# Designing a minibinder against a strand face of LptC

A tryptophan sits in the middle of this site, on a β-strand between a phenylalanine and a methionine that share its face. The target is LptC, the periplasmic protein of the LPS export ABC transporter, from an unclassified Ignavibacteria organism. All complexes here were modeled, and every binding outcome is a prediction drawn from them, not a measurement.

Target sequence: MNYKNFLFVFLSLFISDCNKESTTEPTDALPAIDLLVGNQYLFNYGEFSGIVYFDWFMTTHILRDTIIEENKYFIFSSGEIARTTSTTVFLWNGYTDIIWYRFDVELGDDIIYFGKQLKVTSITTDAVFVSTQKIISASNADFTPDTTITIRYATKFGILSTSKMISDKRWGSRLEGAKINSIKYGNYFP

Starting binder, 89 residues: DLVERIKRVVRRLIARRLEEESEPIGARVDIEKVEIVEEDGKRIVVVTLVIRAPDDPDDPEDLPGGPLQEVILDYDQVVEALEAEEEEE

The predicted pose of the binder on its target:
Amino acid sequence: MNYKNFLFVFLSLFISDCNKESTTEPTDALPAIDLLVGNQYLFNYGEFSGIVYFDWFMTTHILRDTIIEENKYFIFSSGEIARTTSTTVFLWNGYTDIIWYRFDVELGDDIIYFGKQLKVTSITTDAVFVSTQKIISASNADFTPDTTITIRYATKFGILSTSKMISDKRWGSRLEGAKINSIKYGNYFP
Amino acid sequence: DLVERIKRVVRRLIARRLEEESEPIGARVDIEKVEIVEEDGKRIVVVTLVIRAPDDPDDPEDLPGGPLQEVILDYDQVVEALEAEEEEE
């Protein structure tokens, strides 16, 4: 009885330390988002100039995959070249990968999104198209910036929404639907 | 010409997305077709295009295209936006 408790505490501490460093070690961890060739993401993009509001729909496709420096990346029709681990989505910028967004965060953490410092403002578990996912929101609004940026992203689906505002101009995006591994979610156009 | 004005708007919208969501990558938008169609009692504008971007780090000048993509806009919003541009003149 006592030996089991002692060994459990010791193994817990040792395993915990290894797991903190093991964003590169999860052999059983699922990828943070589902990247597969043939995936489709229907976005609504909006723009407000202070006077006129204008929106449009566009579907982004995962066209193909490729190997860059021994990692498998997925090429989006919108130009992104991305890969995912169990915690982090990376973009290839032509020279190296950079962090696009990540899920191993705590409320109030600072993150970098395209060179801008944001703060994690919400971490929830909720429905995305009737599928329960981890959802993270981040914003730089509390820093009173010249350009306000807000993002929401989720496991499996990726970016759910973006918003950017400067002066009286605003633009952003919202995920309206997706086709992932031939399964359709949300709204979509033909 | 309404079609050419629509093409200009779409090119601007796509270029803005590419600039704002990633570093400039030398992408080019080739518009293949603009159609105005009625769907479920609403008029929509369907723009068929290809985005060309480099995907070979050894050849950044080669811009392979993906499949044709569709951009869907509300016709009335497009007309309103174009009319607002005319009043700026």
């Amino acid at each position: 009885m006592n030996y089991k408790n002692f060994l459990f505490v010791f193994l817990s501490l040792f395993i915990s330390d290894c797991n903190k460093e093991s964003t590169t070690e999860p052999t059983d961890a699922l990828p943070a988002i589902d990247l597969l060739v043939g995936n489709q993401y229907l976005f609504n993009y909006g723009e407000f100039s202070g006077i006129v509001y204008f929106d449009w729909f566009m579907t982004t496709h995962i066209l193909r995959d490729t190997i860059i420096e021994e990692n498998k990346y997925f090429i989006f029709s919108s130009g992104e070249i991305a890969r995912t681990t169990s915690t982090t989505v990376f973009l290839w910028n032509g020279y190296t990968d950079i962090i696009w967004y990540r899920f191993d965060v705590e409320l109030g953490d600072d993150i970098i999104y395209f060179g801008k410092q944001l703060k994690v403002t919400s971490i929830t578990t909720d429905a995305v198209f009737v599928s329960t996912q981890k959802i993270i929101s981040a914003s730089n609004a509390d820093f009173t910036p010249d350009t306000t940026i807000t993002i929401r992203y989720a496991t499996k689906f990726g970016i759910l929404s973006t918003s950017k505002m400067i002066s009286d101009k605003r633009w952003g995006s919202r995920l309206e639907g997706a086709k992932i591994n031939s399964i359709k979610y949300g709204n979509y156009f033909p | 010409d309404l079609v050419e004005r629509i093409k200009r708007v779409v090119r601007r919208l796509i270029a803005r997305r590419l600039e704002e969501e990633s570093e400039p990558i030398g992408a080019r938008v080739d518009i293949e077709k603009v159609e105005i169609v009625e769907e479920d009692g609403k008029r929509i504008v369907v723009v068929t295009l290809v985005i060309r971007a480099p995907d070979d780090p050894d050849d950044p000048e080669d811009l392979p295209g993906g499949p044709l993509q569709e951009v869907i806009l509300d016709y009335d919003q497009v007309v309103e936006a174009l009319e607002a541009e005319e009043e700026e003149e």

The binder's first helix lay across the target's F54, W56 and M58, reaching Y45, E47 and W171. Its third strand paired with the target backbone at F57, and its second helix met the target's F54 and D55. Each variant was made from the best design so far, the parent, and compared with it. All mutations are in the binder.

## 1. L13K and R17Q

In the first helix, L13 rested on the target's F54 and W56, and R17 on its Y45. Changing both gave a predicted gain, and the variant became the parent.

K13 stayed against the target's F54 and added a salt bridge to E47. Q17 nestled among the target's Y45, W56 and W171 and hydrogen-bonded to the G172 backbone. Both offer a carbon stem for aromatic rings and a polar tip for a nearby partner, so either may have helped.

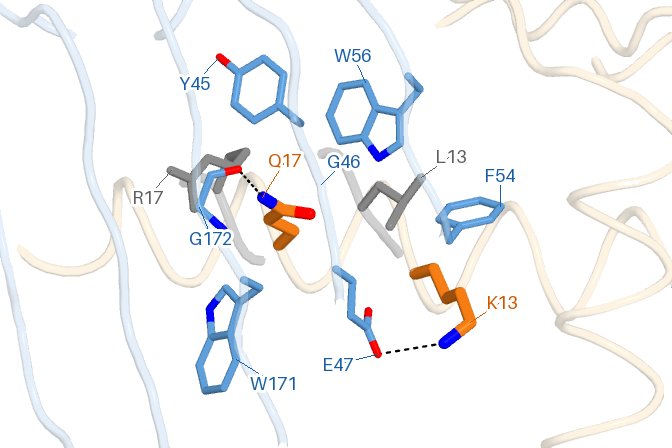
R17Q and L13K near the target's Y45, E47, F54, W56, W171 and G172, with old side chains gray, new ones orange and target residues blue. Here and below, any dashes link polar atoms that lie close in one sampled model; the text counts only contacts that most of the models share.

## 2. Q17P, E20D, Q69E and A81R

Q17 occupied that aromatic cluster, E20 hydrogen-bonded to the target's W171, Q69 grazed its M58, T59 and S77, and A81 touched its F54. The predicted loss was large.

The binder could no longer be placed reliably. Proline within a helix is an obvious suspect, though any of the four could have contributed.

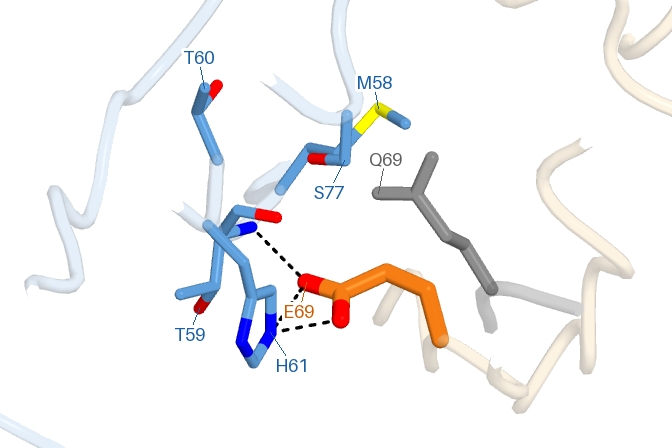
Q69E near the target's M58, T59 and S77.

## 3. L18V and L73N

L18, in the first helix, contacted the target's Y45, W56 and M58, while L73, in the third strand, covered its F54 and W56. A large predicted loss followed.

No dependable binding arrangement emerged. Shortening one leucine and making the other polar probably left the aromatic surface poorly covered.

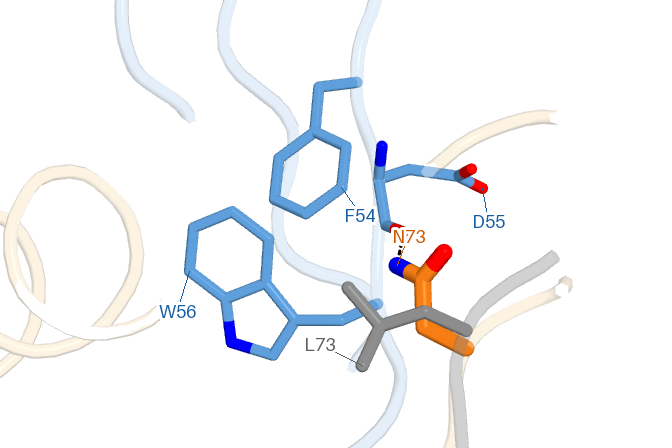
L73N beside the target's F54, D55 and W56.

## 4. I14L and A53N

I14, in the first helix, leaned on the target's W56, and the loop residue A53 on its G79. This pair produced a large predicted loss.

With the binder's placement uncertain, contacts could not explain the result or separate the mutations.

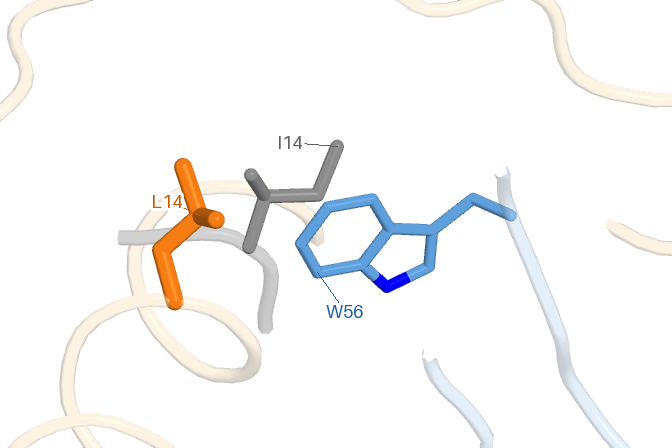
I14L beside the target's W56, with the variant superimposed on the parent's pose.

## 5. V71A

V71, in the third strand, pressed against the target's W56 and M58. Trimming it to alanine brought a large predicted gain, which was carried forward.

A71 still touched the target's W56, and the binder's L49 now reached M58. Valine may have been too bulky here, so that removing its methyl groups let the surrounding surfaces settle together.

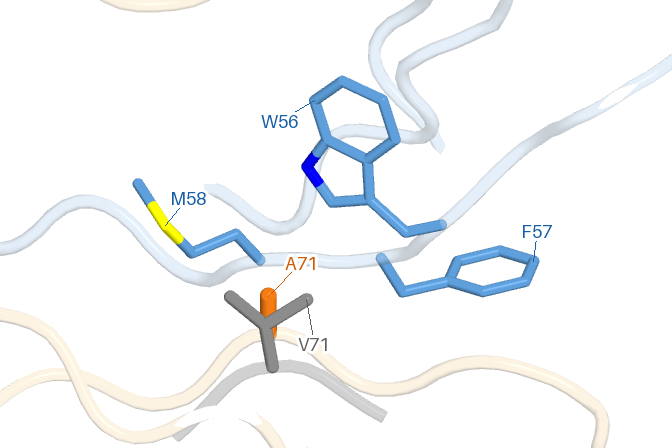
V71A beside the target's W56, F57 and M58.

## 6. I25V, Q69F, V78I and A81V

I25 lay on the target's G79 and E80, and Q69 now hydrogen-bonded to the side chain and backbone of its S77. V78 and A81, in the second helix, only brushed its F54. Together the mutations caused a large predicted loss.

The binder moved, bringing V25 to the target's L11, F69 to M58 and V81 to F54. Hydrogen bonds to the target's S77 and G172 disappeared, and the new hydrophobic contacts apparently did not compensate.

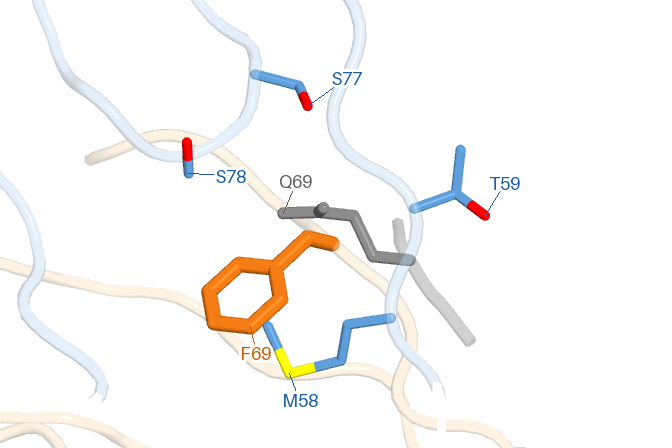
Q69F near the target's M58, T59, S77 and S78.

## 7. E70D, A71R, I72L and Q77H

Along the third strand, E70 skimmed the target's F57 to T59, A71 touched its W56, and I72 paired with its F57 backbone. Q77 contacted the target's Y53 and hydrogen-bonded to its D55. The result was a large predicted loss.

Modeling yielded no trustworthy complex. Arginine seems hard to fit where alanine had improved on valine, but it was not tested alone.

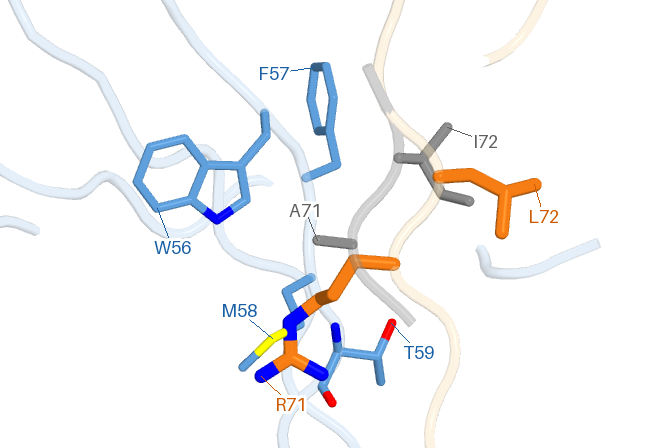
A71R and I72L near the target's W56 to T59, with the variant superimposed on the parent's pose.

## 8. I51K

The binder's I51, in the second strand, sat against the target's S78. Lysine there led to a large predicted loss.

K51 hydrogen-bonded to the target's S78 backbone, but the binder shifted, and its Q17, E20 and I25 lost contacts with Y45, W171 and G79, respectively. The compact, nonpolar isoleucine probably helped seat the binder.

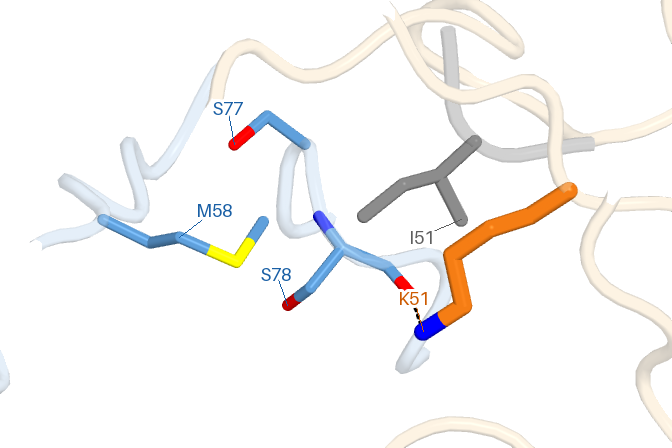
I51K near the target's M58, S77 and S78.

## 9. K13F

K13 formed a salt bridge with the target's E47 and lay along its F54. Phenylalanine registered a predicted loss.

F13 touched both residues but could not pair with the carboxylate. This single mutation suggests that positive charge is worth more here than extra hydrophobic surface.

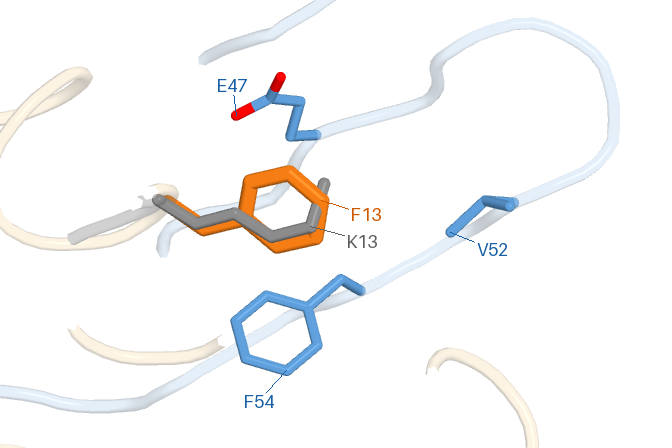
K13F beside the target's E47, V52 and F54.

## 10. A71M

A71 met the target's W56 with just a methyl group. Extending it to methionine incurred a large predicted loss.

M71 kept that contact, but the binder was displaced: I14 left the target's W56, L18 left Y45, and Q17 lost its bond to G172. As with valine, the likely problem was too little room.

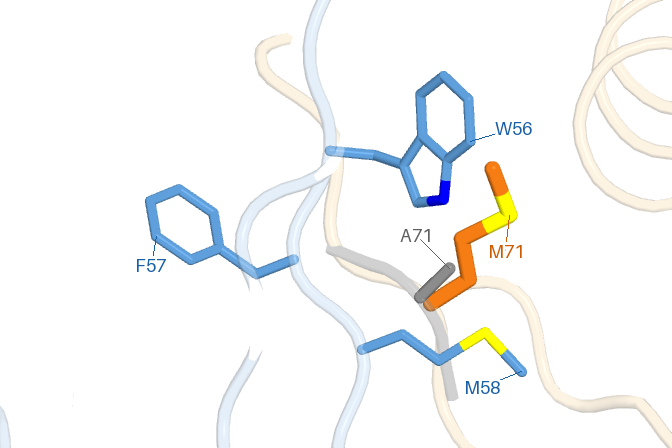
A71M beside the target's W56, F57 and M58.

## 11. L18N and L73M

L18 spanned the target's Y45, W56 and M58, and L73 its F54 and W56. Replacing them again meant a large predicted loss.

The complex could not be modeled with confidence. Methionine preserves hydrophobicity, whereas asparagine puts an amide on a greasy surface, but their effects were not separable.

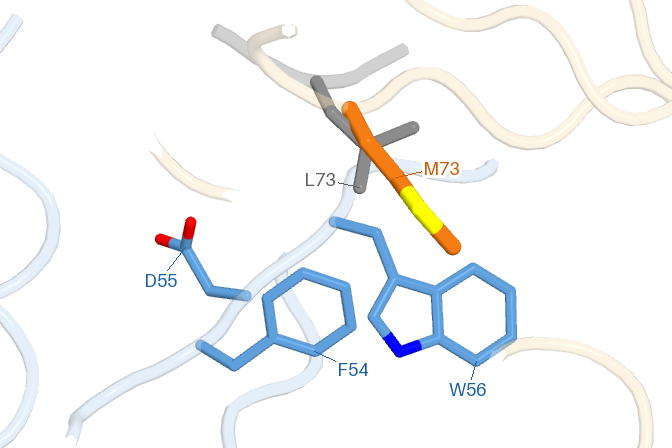
L73M beside the target's F54, D55 and W56.

## 12. Q17L, P57D, Q69S and E85A

Q17 and Q69 hydrogen-bonded to the target's G172 and S77, respectively. P57 was marginally in touch with its G94, and E85 lay on its V52. The variant showed a large predicted loss.

L17 retained the target's W56 and W171 but could not bond to G172, and S69 hardly reached S77. D57 and A85 made no lasting contact. The missing amide hydrogen bonds plausibly outweighed a new salt bridge from the binder's E21 to the target's K164.

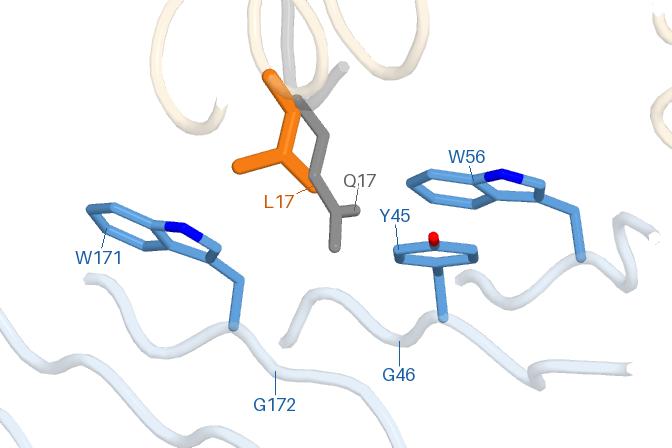
Q17L among the target's Y45, W56, W171 and G172.

## 13. P57M, P67D, Q69R and E70D

In the binder's loop, P57 grazed the target's G94 and P67 rested on its L63. Q69 bonded to the target's S77, while E70 lightly touched its F57 to T59. These mutations added up to a large predicted loss.

The binder repositioned, with R69 contacting the target's M58 and S78 and bonding to T60. M57, D67 and D70 touched little or nothing. Losing the S77 bonds may have mattered, as may loosening a loop by removing two prolines.

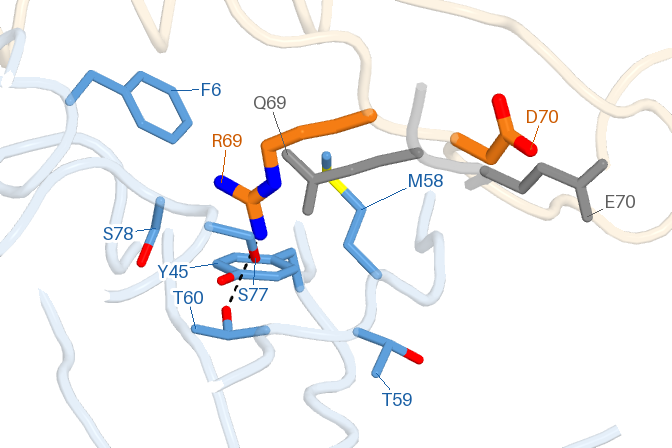
Q69R and E70D near the target's M58, T59, T60, S77 and S78.

## 14. Q17E and I72Q

Q17 bonded to the target's G172 backbone, and I72 to its F57 backbone. A large predicted loss resulted.

Q72 preserved the strand pairing. E17 remained against the target's W56 and W171 but lost the G172 bond and brought negative charge close to E47. That makes Q17E the likelier cause, without clearing I72Q.

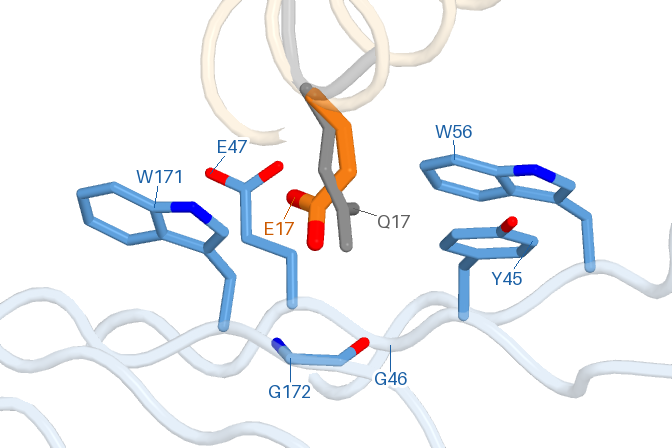
Q17E near the target's Y45, E47, W56, W171 and G172.

## 15. L18V and D55N

L18 contacted the target's Y45, W56 and M58, whereas the binder's loop residue D55 had no consistent partner. The outcome was a predicted loss.

N55 reached the target's N93 and G94, bonding to the N93 backbone, but V18 kept only a faint contact with M58. Valine's shorter reach and weaker helix preference may have cost more than the loop gained.

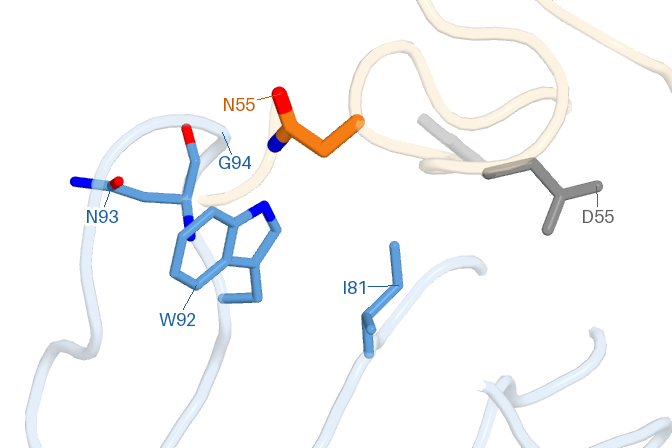
The binder's D55N near the target's I81, W92, N93 and G94, with the parent superimposed on the new pose.

## 16. E21L

E21, in the first helix, hovered near the target's Y45, F114, T162, G172 and S173. Leucine gave a predicted loss.

L21 settled on the target's Y45, while Q17 lost that ring and E20 lost its hydrogen bond to W171. The new contact seems to have come at its neighbors' expense.

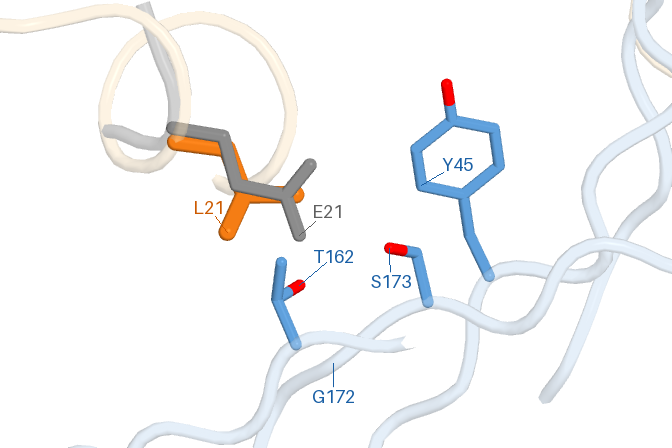
E21L near the target's Y45, T162, G172 and S173.

## 17. R8A, A53P, G66A and Q69N

R8 and G66 had no regular target contact, A53 just reached the target's G79, and Q69 bonded to its S77. This combination delivered a predicted gain and became the parent.

N69 kept the hydrogen bonds to the target's S77 and added contact with M58. P53 lay on the target's G79 and I81, the binder's P54 reached I81 and N93, and its I25 met F114, although L18 gave up Y45 and M58. A8 and A66 stayed clear of the target. A stiffer loop and a shorter amide could both have helped, but neither was isolated.

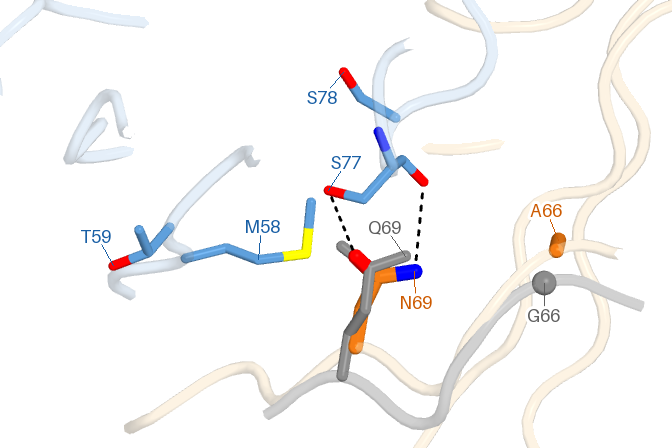
Q69N and G66A near the target's M58, T59, S77 and S78.

## 18. R28K

R28, in the first strand, had no persistent contact with the target. Lysine left predicted binding essentially unchanged, and the parent was retained.

K28 also stayed off the interface, as might be expected of so conservative a swap, though the binder's E21 picked up the target's Y45.

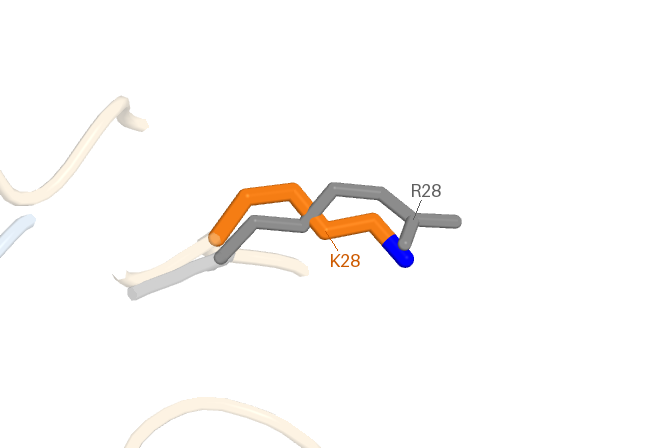
R28K, with no target residue close enough to be drawn.

## The best design

Variant 17 was best overall, carrying R8A, L13K, R17Q, A53P, G66A, Q69N and V71A. It had a confidently modeled interface and a large predicted gain over the start.

Final sequence: DLVERIKAVVRRKIARQLEEESEPIGARVDIEKVEIVEEDGKRIVVVTLVIRPPDDPDDPEDLPGAPLNEAILDYDQVVEALEAEEEEE

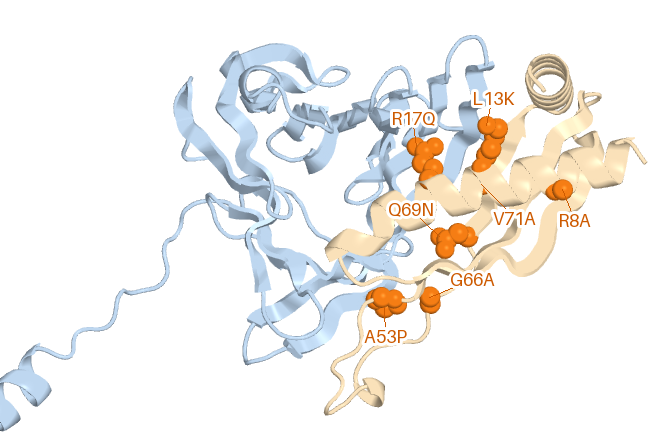
The final complex, with the target pale blue, the binder pale orange and side chains that differ from the start shown as orange spheres.

## What this target wants

The predictions favor a close hydrophobic fit over the target's F54, W56 and M58, supplied by the binder's V10, I14, L18, L49, A71 and L73, with I72 pairing backbone to backbone with the target's F57. Position 71 should be small: alanine outperformed both valine and methionine in single mutations. Against the target's S78, binder position 51 did better with isoleucine than lysine.

Around that core, they favor polar groups with specific partners: lysine at 13 for the target's E47, glutamine at 17 for its G172 backbone and the surrounding aromatics, and asparagine or glutamine at 69 for its S77. Proline at 53 appears to suit the target's G79 and I81. The evidence for 17, 53 and 69 comes only from combined mutations.

They argue against bulk at 71, hydrophobic replacements for K13 or E21 and, less certainly, acid at 17 or changes to the leucines at 18 and 73. A new contact was often a poor trade when it disturbed those already in place.